Substitutions in a minibinder against aspartate 1-decarboxylase

Target, aspartate 1-decarboxylase: MKTFISGKIHRICVTEAELDYIGSVTIDAEIMAEANIEPYERVDVANVTNGERFTTYALPGKKGVFALNGGAARLGRPGDICIVMAYQLAESFPGAPALIIGENNEIVERLHYPLTEPRPIDGPGIDVTVQ

Starting binder: HEEEEEELEELLSPEDRRYIRRIVRYLARRRSIGRLFAFIMAVLVEQYGMPPRKAWELVAAFIREYEEGDDDEEEEEEEEQ

In silico complex, binder last:
């Protein structure tokens, strides 16, 4: 059994930092669901803007939100850009969704690792030979 | 029954209701009903601040709406799966 990524949210922007809340991160529920992250699941957060990295749990929230709550609020500020990652145990990599986030914390691209999955010439649902 | 569902729907803005419906559709295709229920409960209670009893009723209403809304007859939502 090895630890692999199970979901990734790339470049999500911090919208709130609330020291007085119970510690967690709150993530737009649609983004969280599409990244295969469940409520209370352990996540690692890498703050690209300031270099901080920390572990916490995730709660789903309102559209567009990425909030740092409690102790996490000291590790970032509104406007910071982060990567959120969750992990799974498996004998071999089973694949994982990865989301590219753009302005207003909208999903602008939906990837699935590994990126080398084949694609059929004729059908969008049968990509077996591309890359 | 309708009055209760209508009053519960008024607890969220039209935009928030559409947002929740999208999440329900996405998760219902990928998760068990119990996990879907728990996810949406967490949204309503933790982010929207709803009392758990009202949140429970609203989640149940969203799920019933999804199950009754259609056979997903090729409806537009399936178009870009």
């Amino acid at each position: 059994m090895k630890t692999f990524i199970s979901g990734k949210i790339h470049r999500i922007c911090v919208t709130e930092a609330e020291l007085d809340y119970i510690g967690s991160v709150t993530i737009d529920a649609e983004i969280m669901a599409e990244a295969n992250i469940e409520p209370y699941e352990r996540v690692d957060v890498a703050n690209v803007t300031n270099g901080e990295r920390f572990t916490t749990y995730a709660l789903p929230g309102k559209k567009g939100v990425f909030a740092l709550n409690g102790g996490a609020a000291r590790l970032g500020r509104p406007g910071d850009i982060c990567i959120v990652m969750a992990y799974q145990l498996a004998e071999s990599f089973p694949g994982a969704p990865a989301l590219i986030i753009g302005e207003n914390n909208e999903i602008v691209e939906r990837l699935h690792y590994p990126l080398t999955e084949p694609r059929p010439i004729d059908g969008p649902g049968i990509d077996v030979t591309v890359q | 029954h309708e009055e209760e569902e209508e009053e519960l729907e008024e607890l969220l803005s039209p935009e928030d209701r559409r947002y929740i419906r999208r999440i329900v559709r996405y998760l219902a295709r990928r998760r068990s009903i119990g996990r879907l229920f728990a996810f949406i409960m967490a949204v309503l209670v933790e982010q929207y601040g709803m009392p758990p009893r009202k949140a429970w009723e609203l989640v149940a209403a969203f799920i019933r709406e999804y199950e009754e809304g259609d056979d997903d007859e090729e409806e537009e939502e399936e178009e870009e799966q």

All structures and effects described here come from computational prediction, and none has been measured in a binding experiment.

Round 1. V43L, in helix 3 of the binder, is predicted to boost binding over the starting design. Valine packs against target P60 alone, whereas leucine also reaches A29 and G61. The longer side chain probably fills more of the space between the target's helix and the strand that carries P60, without burying a polar group. L43 is carried forward.

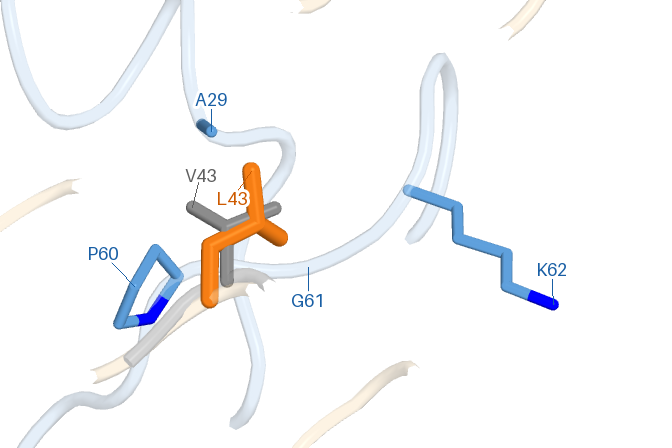
V43L near target A29, P60, G61 and K62, with the old side chain in gray, the new one in orange and the target's residues in blue. These views use one predicted model apiece and draw its polar contacts as dashes; the text follows the consensus of the predictions, so the two can differ.

Round 2. Together, Y19F, F39T and Y48F score level with the best design so far and are not kept. In helix 2, F19 gives up the tyrosine's hydrogen bonds but still lies against target A29, E30, K62 and K63. In helix 3, F48 stays on target K62, while T39 only grazes a patch that phenylalanine covered. New contacts from binder R35 and A38 may offset the losses, but the separate effects of the substitutions are unknown.

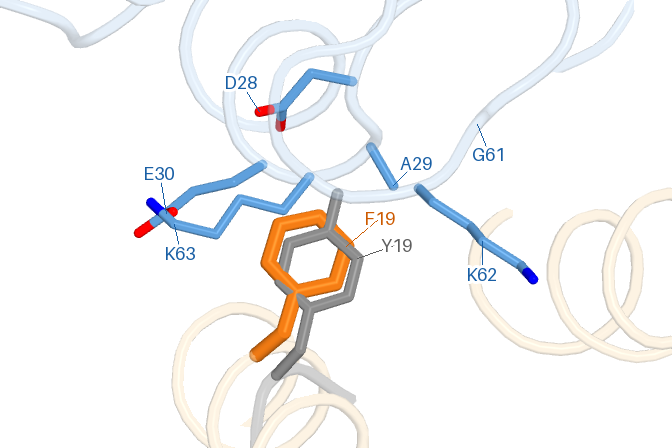
Y19F beside target D28, A29, E30, G61, K62 and K63.

Round 3. With Y19S, the design is expected to be a weaker binder. Tyrosine hydrogen-bonds to target D28 and to the backbone of A29, E30, G61 and K63, and it packs against A29, E30, K62 and K63. Serine offers only a hydrogen bond to E30. A hydroxyl on so short a side chain apparently cannot replace a ring that spans both stretches of the target, and Y19 stays.

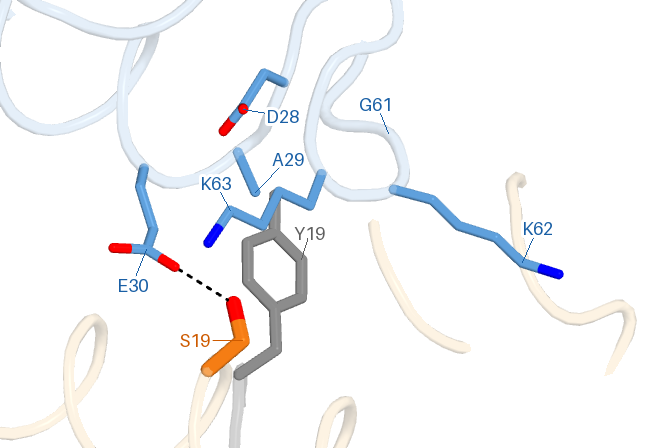
Y19S with target D28, A29, E30, G61, K62 and K63.

Round 4. A42W, in helix 3, is predicted to diminish binding. Alanine sits against target P39 and P60, while tryptophan leaves P39 and lies on L59 and P60. The binder's E46 also loses its hydrogen bond to target Y40 and its packing on L59, and Y19 comes away from A29. The large indole seems to crowd out a neighbor one helical turn away, so the alanine is retained.

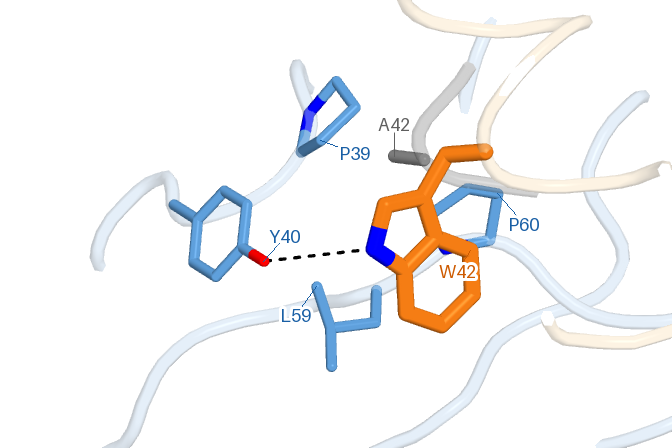
A42W among target P39, Y40, L59 and P60.

Round 5. The F39V variant scores below the best design so far. Phenylalanine covers a nonpolar patch formed by target A29, M32, A33, P39 and P60, of which valine reaches only P39. Binder R35 and A38 gain some packing nearby, and the lost coverage probably outweighs it. That reading is tentative, because the similarly small T39 carried no net penalty alongside the other substitutions of round 2. F39 stays.

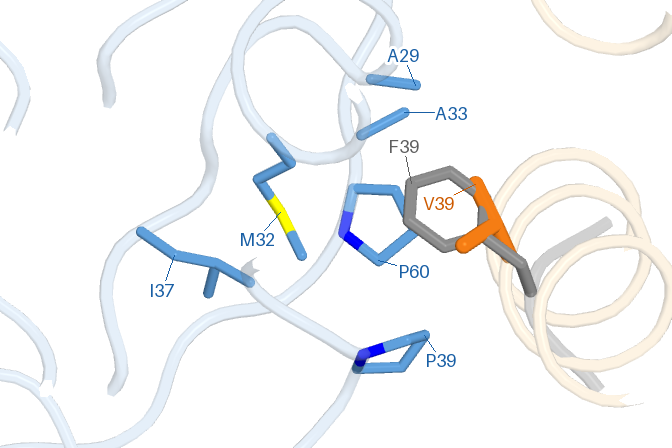
F39V and target A29, M32, A33, I37, P39 and P60.

Round 6. Y48E is expected to reduce affinity sharply and is set aside. The tyrosine packs on target K62, and glutamate replaces that contact with a salt bridge. Elsewhere, binder R35 and F39 gain packing on target E38, but I23 and L27 in helix 2 lose their hold on target E30 and A33. An exposed ion pair, which competes with water, may be worth less here than a ring against the lysine's hydrocarbon chain.

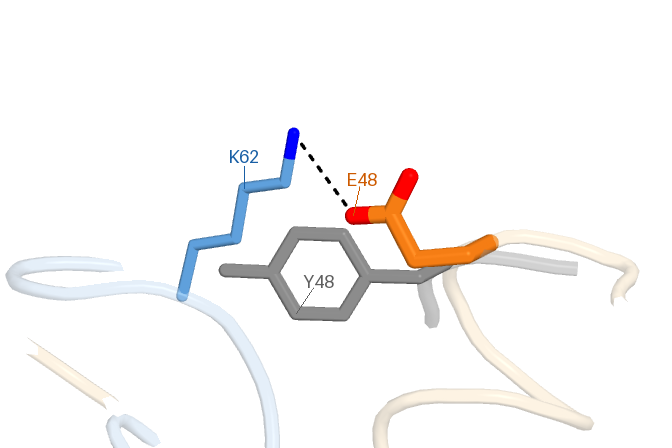
Y48E next to target K62.

Round 7. The combination of I23F, F39L and Q47V scores far below the best design so far and is dropped. The original residues touch much of the site: I23 meets target A29 and E30, F39 covers the nonpolar patch, and Q47 lies on G61 and K62. The variant cannot be placed on the target with confidence, so there are no new contacts to interpret, and the loss cannot be assigned to any one substitution.

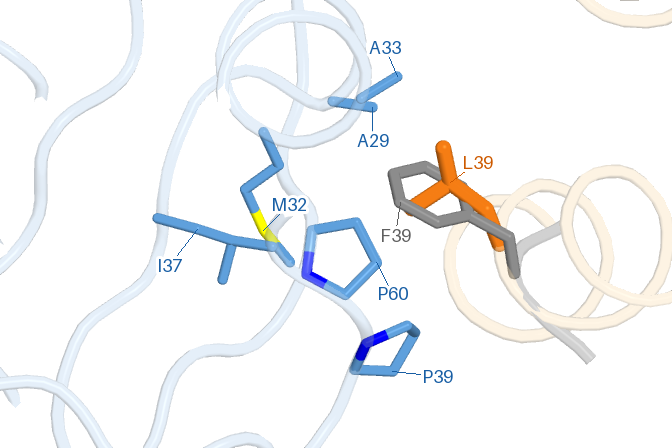
F39L with target A29, M32, A33, I37, P39 and P60.

Round 8. F39Y is predicted to be harmful. The added hydroxyl hydrogen-bonds to the backbone of target I37, and the ring keeps M32, A33 and P39 and gains E38, but it leaves A29 and P60. Binder L27 and L43 also lose their packing on target A33 and A29, respectively. Satisfying the hydroxyl may draw the ring toward the edge of the patch and loosen the surrounding fit. Phenylalanine is retained.

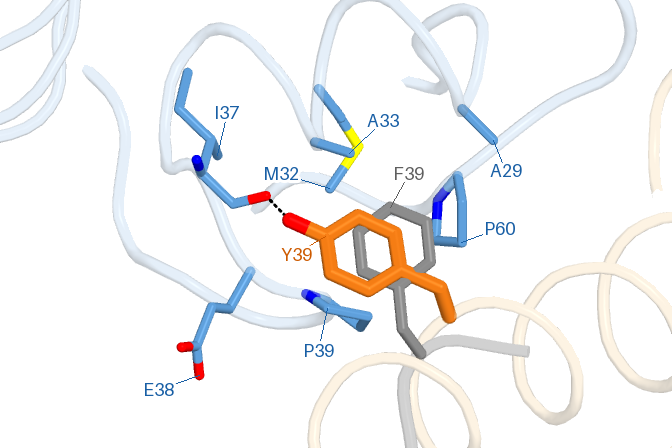
F39Y among target A29, M32, A33, I37, E38, P39 and P60.

Round 9. E46H, in helix 3, is expected to enhance affinity. Both glutamate and histidine hydrogen-bond to target Y40 and pack on L59, so the contacts do not explain the gain. A flat, largely neutral ring may sit more comfortably beside these residues than a carboxylate does, but this is conjecture. H46 joins L43 in the best design so far.

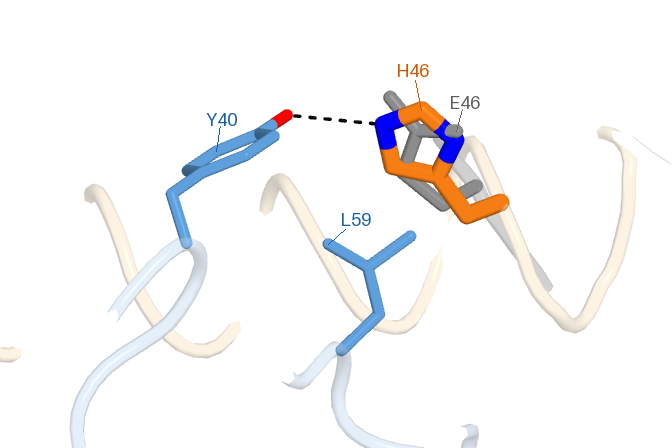
E46H beside target Y40 and L59.

Round 10. A42V is predicted to leave binding about the same. Valine keeps the alanine's contacts with target P39 and P60 and adds Y40, while binder H46 loses L59 and Y19 trades packing on target E30 for D28. The position seems to have room for a small branched side chain, though with no net benefit, and A42 stays.

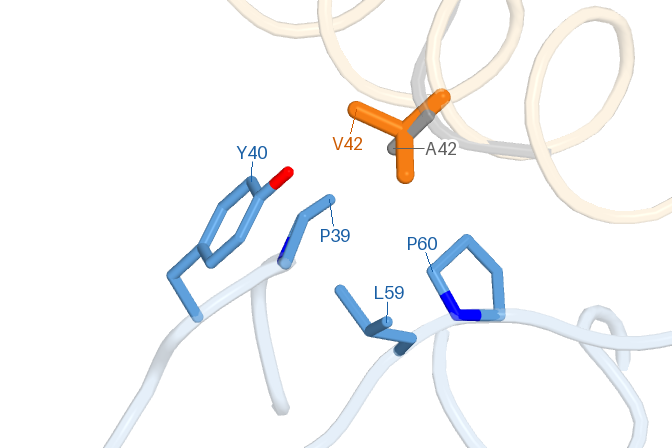
A42V among target P39, Y40, L59 and P60.

Round 11. Near the start of helix 3, R35A is predicted to be harmless. Arginine forms a salt bridge with target E38, whereas alanine makes no lasting contact with the target. This ion pair appears to contribute little, perhaps because water solvates the separated charges about as well. With nothing gained, R35 remains.

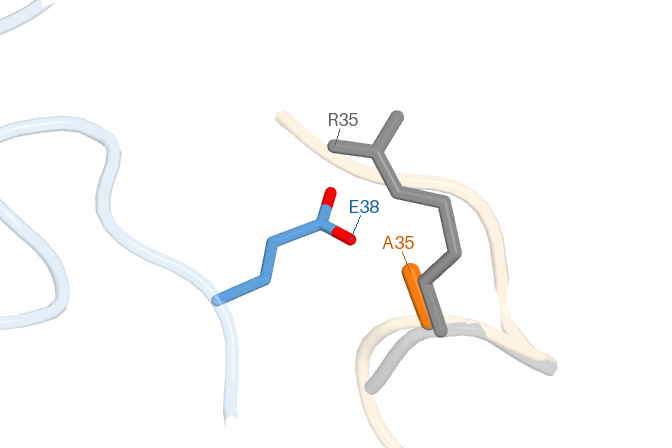
R35A near target E38.

Round 12. The binder substitution A38E scores about the same as the best design so far and is not adopted. Alanine and glutamate both merely brush target P39. The position probably lies at the rim of the interface, where a charged side chain can point into solvent without disturbing the packing.

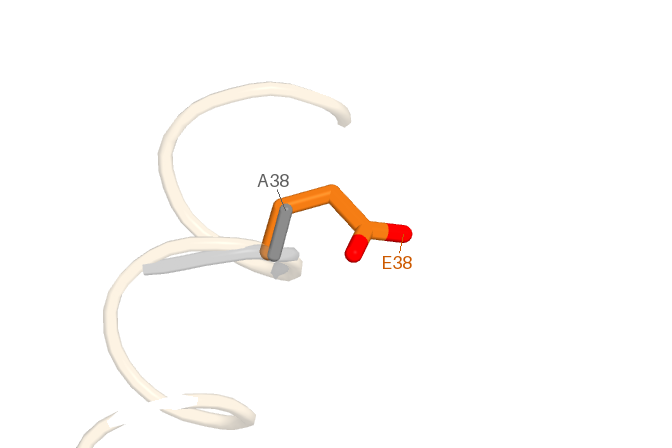
A38E in the binder, with no target residue close enough to be drawn.

Round 13. Y19A is predicted to diminish binding greatly. Alanine makes only glancing contact with target E30, so the tyrosine's hydrogen bonds to D28 and the target backbone disappear along with its packing. Binder R22 gains packing on E30, which does not make up the difference. The result suggests that Y19 is a main anchor, and it is kept.

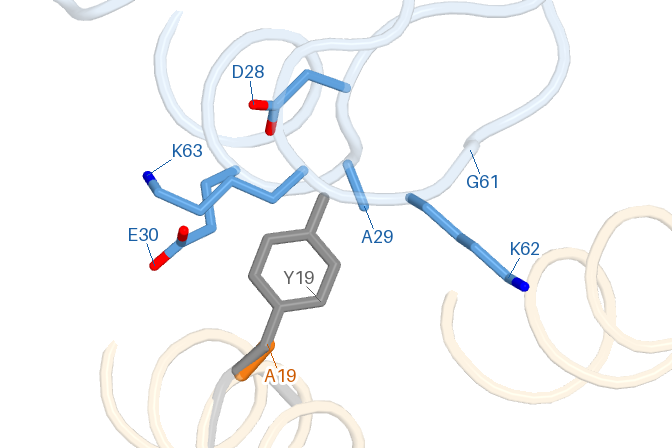
Y19A with target D28, A29, E30, G61, K62 and K63.

Round 14. Y19S, now in the design carrying H46, is expected to give a much weaker binder. Serine again keeps only a hydrogen bond to target E30, and a new one from binder Q47 to the backbone of K62 does not compensate. Serine and alanine both lose heavily here, while phenylalanine was tolerated within the combination of round 2. The ring may therefore matter more than the hydroxyl. Y19 stays.

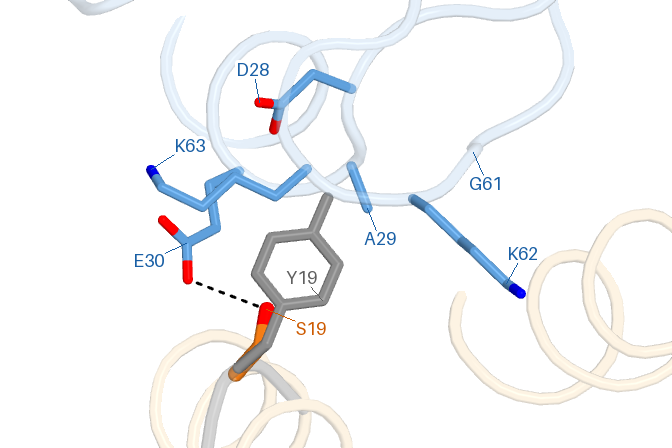
Y19S beside target D28, A29, E30, G61, K62 and K63.

Round 15. E9R, G34D and Q47G are jointly predicted to be helpful. Binder positions 9, in helix 1, and 34, in helix 3, have no stable contact with the target before or after. Q47 packs on target G61 and K62, whereas glycine only skims P60, G61 and K62. The contacts do not account for the improvement, and no single substitution can take the credit. All three are carried forward.

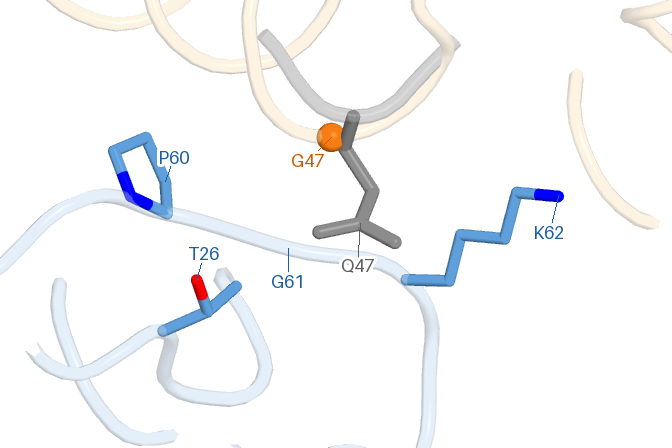
Q47G near target T26, P60, G61 and K62.

Round 16. Y48D scores below the best design so far. Like glutamate in round 6, aspartate exchanges the ring's packing on target K62 for a salt bridge, and binder H46 also gains packing on target Y40. Both acidic residues fare worse than tyrosine, which suggests that covering the lysine's side chain is more useful than pairing with its charge. Y48 is retained.

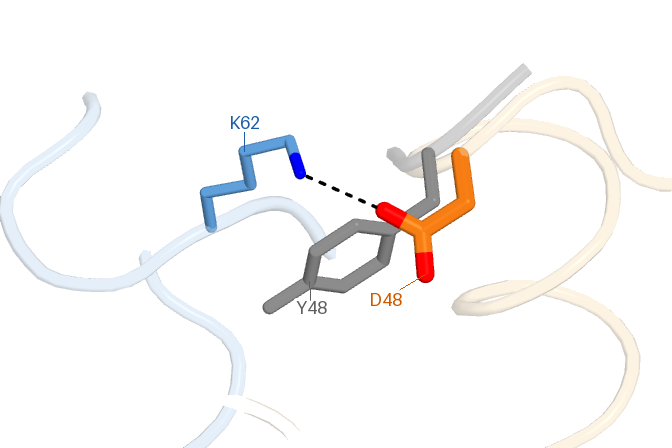
Y48D next to target K62.

Round 17. Applied to the updated design, A42V is expected to have little effect on affinity. Valine again adds target Y40 to the contacts with P39 and P60. Binder H46 moves its hydrogen bond from target Y40 to T26, and Y19 gains one to the backbone of E30. As in round 10, the extra bulk seems to rearrange neighboring contacts without improving the whole, so A42 stays.

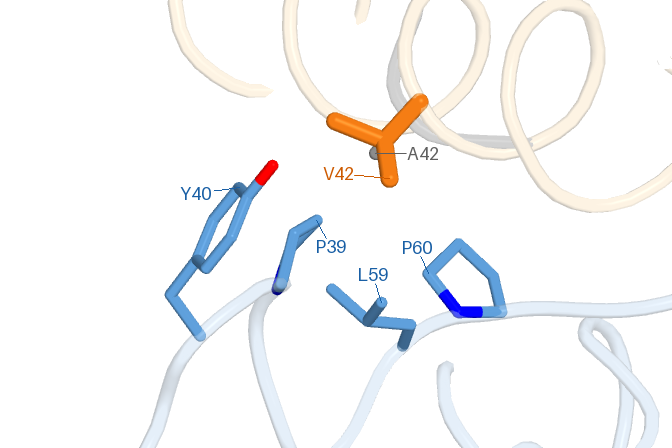
A42V with target P39, Y40, L59 and P60.

Round 18. Y26L, L43N and G47S together are expected to reduce affinity and are not kept. In helix 2, L26 holds target E34 but loses A33. N43 leaves A29 and hydrogen-bonds to the backbone of P60 and G61, while S47 hydrogen-bonds to the backbone of P60 and packs on G61. Binder Y19 loses A29 and its hydrogen bond to G61, although it and R31 gain backbone bonds elsewhere. The new polar contacts may not repay the lost packing, but the individual effects cannot be separated.

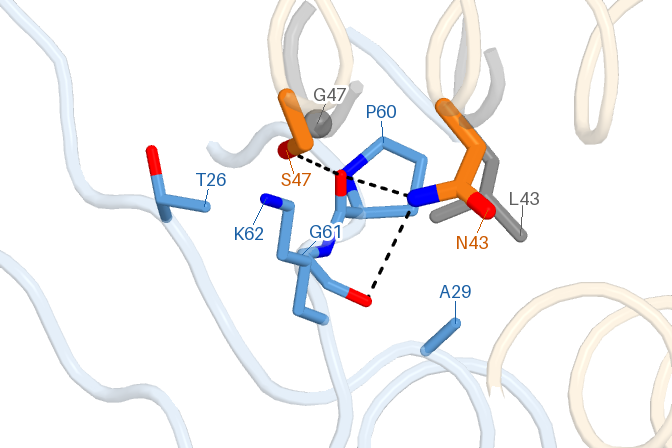
L43N and G47S near target T26, A29, P60, G61 and K62.

Round 19. The reversion H46E scores on a par with the best design so far. Glutamate makes the same hydrogen bond to target Y40 and the same contact with L59, while binder Y19 swaps packing on target E30 for a backbone hydrogen bond. The advantage of histidine in round 9 does not reappear, so it may depend on the rest of the sequence or be less robust than it seemed. H46 is kept.

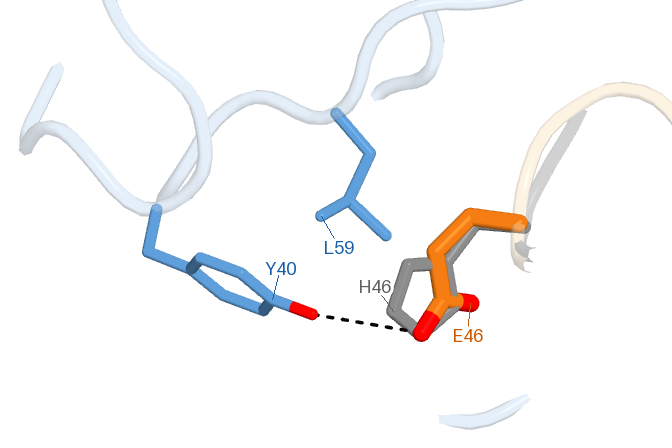
H46E beside target Y40 and L59.

The best design overall comes from round 15 and carries E9R, G34D, V43L, E46H and Q47G. It is predicted to bind much more strongly than the starting design, and its interface is modelled with confidence.

Final binder: HEEEEEELRELLSPEDRRYIRRIVRYLARRRSIDRLFAFIMALLVHGYGMPPRKAWELVAAFIREYEEGDDDEEEEEEEEQ

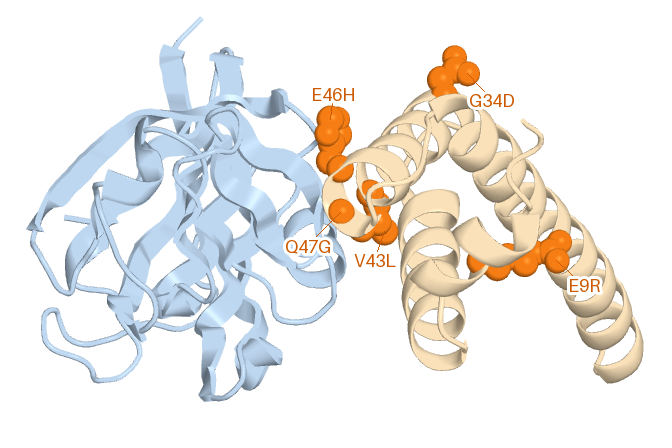
The final complex, with the target in pale blue, the binder in pale orange and the side chains that differ from the start as orange spheres.

The predictions favor a binder that covers the target's A29 to E34 helix, P39 and the L59 to K63 stretch with well-fitted aromatic and nonpolar side chains. Binder position 19 calls for an aromatic ring, with tyrosine also supplying hydrogen bonds to target D28 and the nearby backbone. Position 39 does best with phenylalanine among the single substitutions, spanning target A29, M32, A33, P39 and P60. Leucine is favored over valine at 43, and an aromatic ring at 48 is favored against target K62. Binder I23, Y26 and L27 add packing along the target's helix, although none is tested alone.

Position 42 suits a small residue, either alanine or valine, and position 46 accepts histidine or glutamate as a partner for target Y40, with histidine ahead in only one comparison. In the final model, binder R22 pairs with target E30, and R31 and R35 pair with target E38, but the R35 bridge appears dispensable, and binder position 38 tolerates a charge. The predictions argue against small residues at 19, valine or tyrosine at 39, tryptophan at 42 and acidic residues at 48. More generally, they do not favor giving up close packing to gain a hydrogen bond or salt bridge on this surface.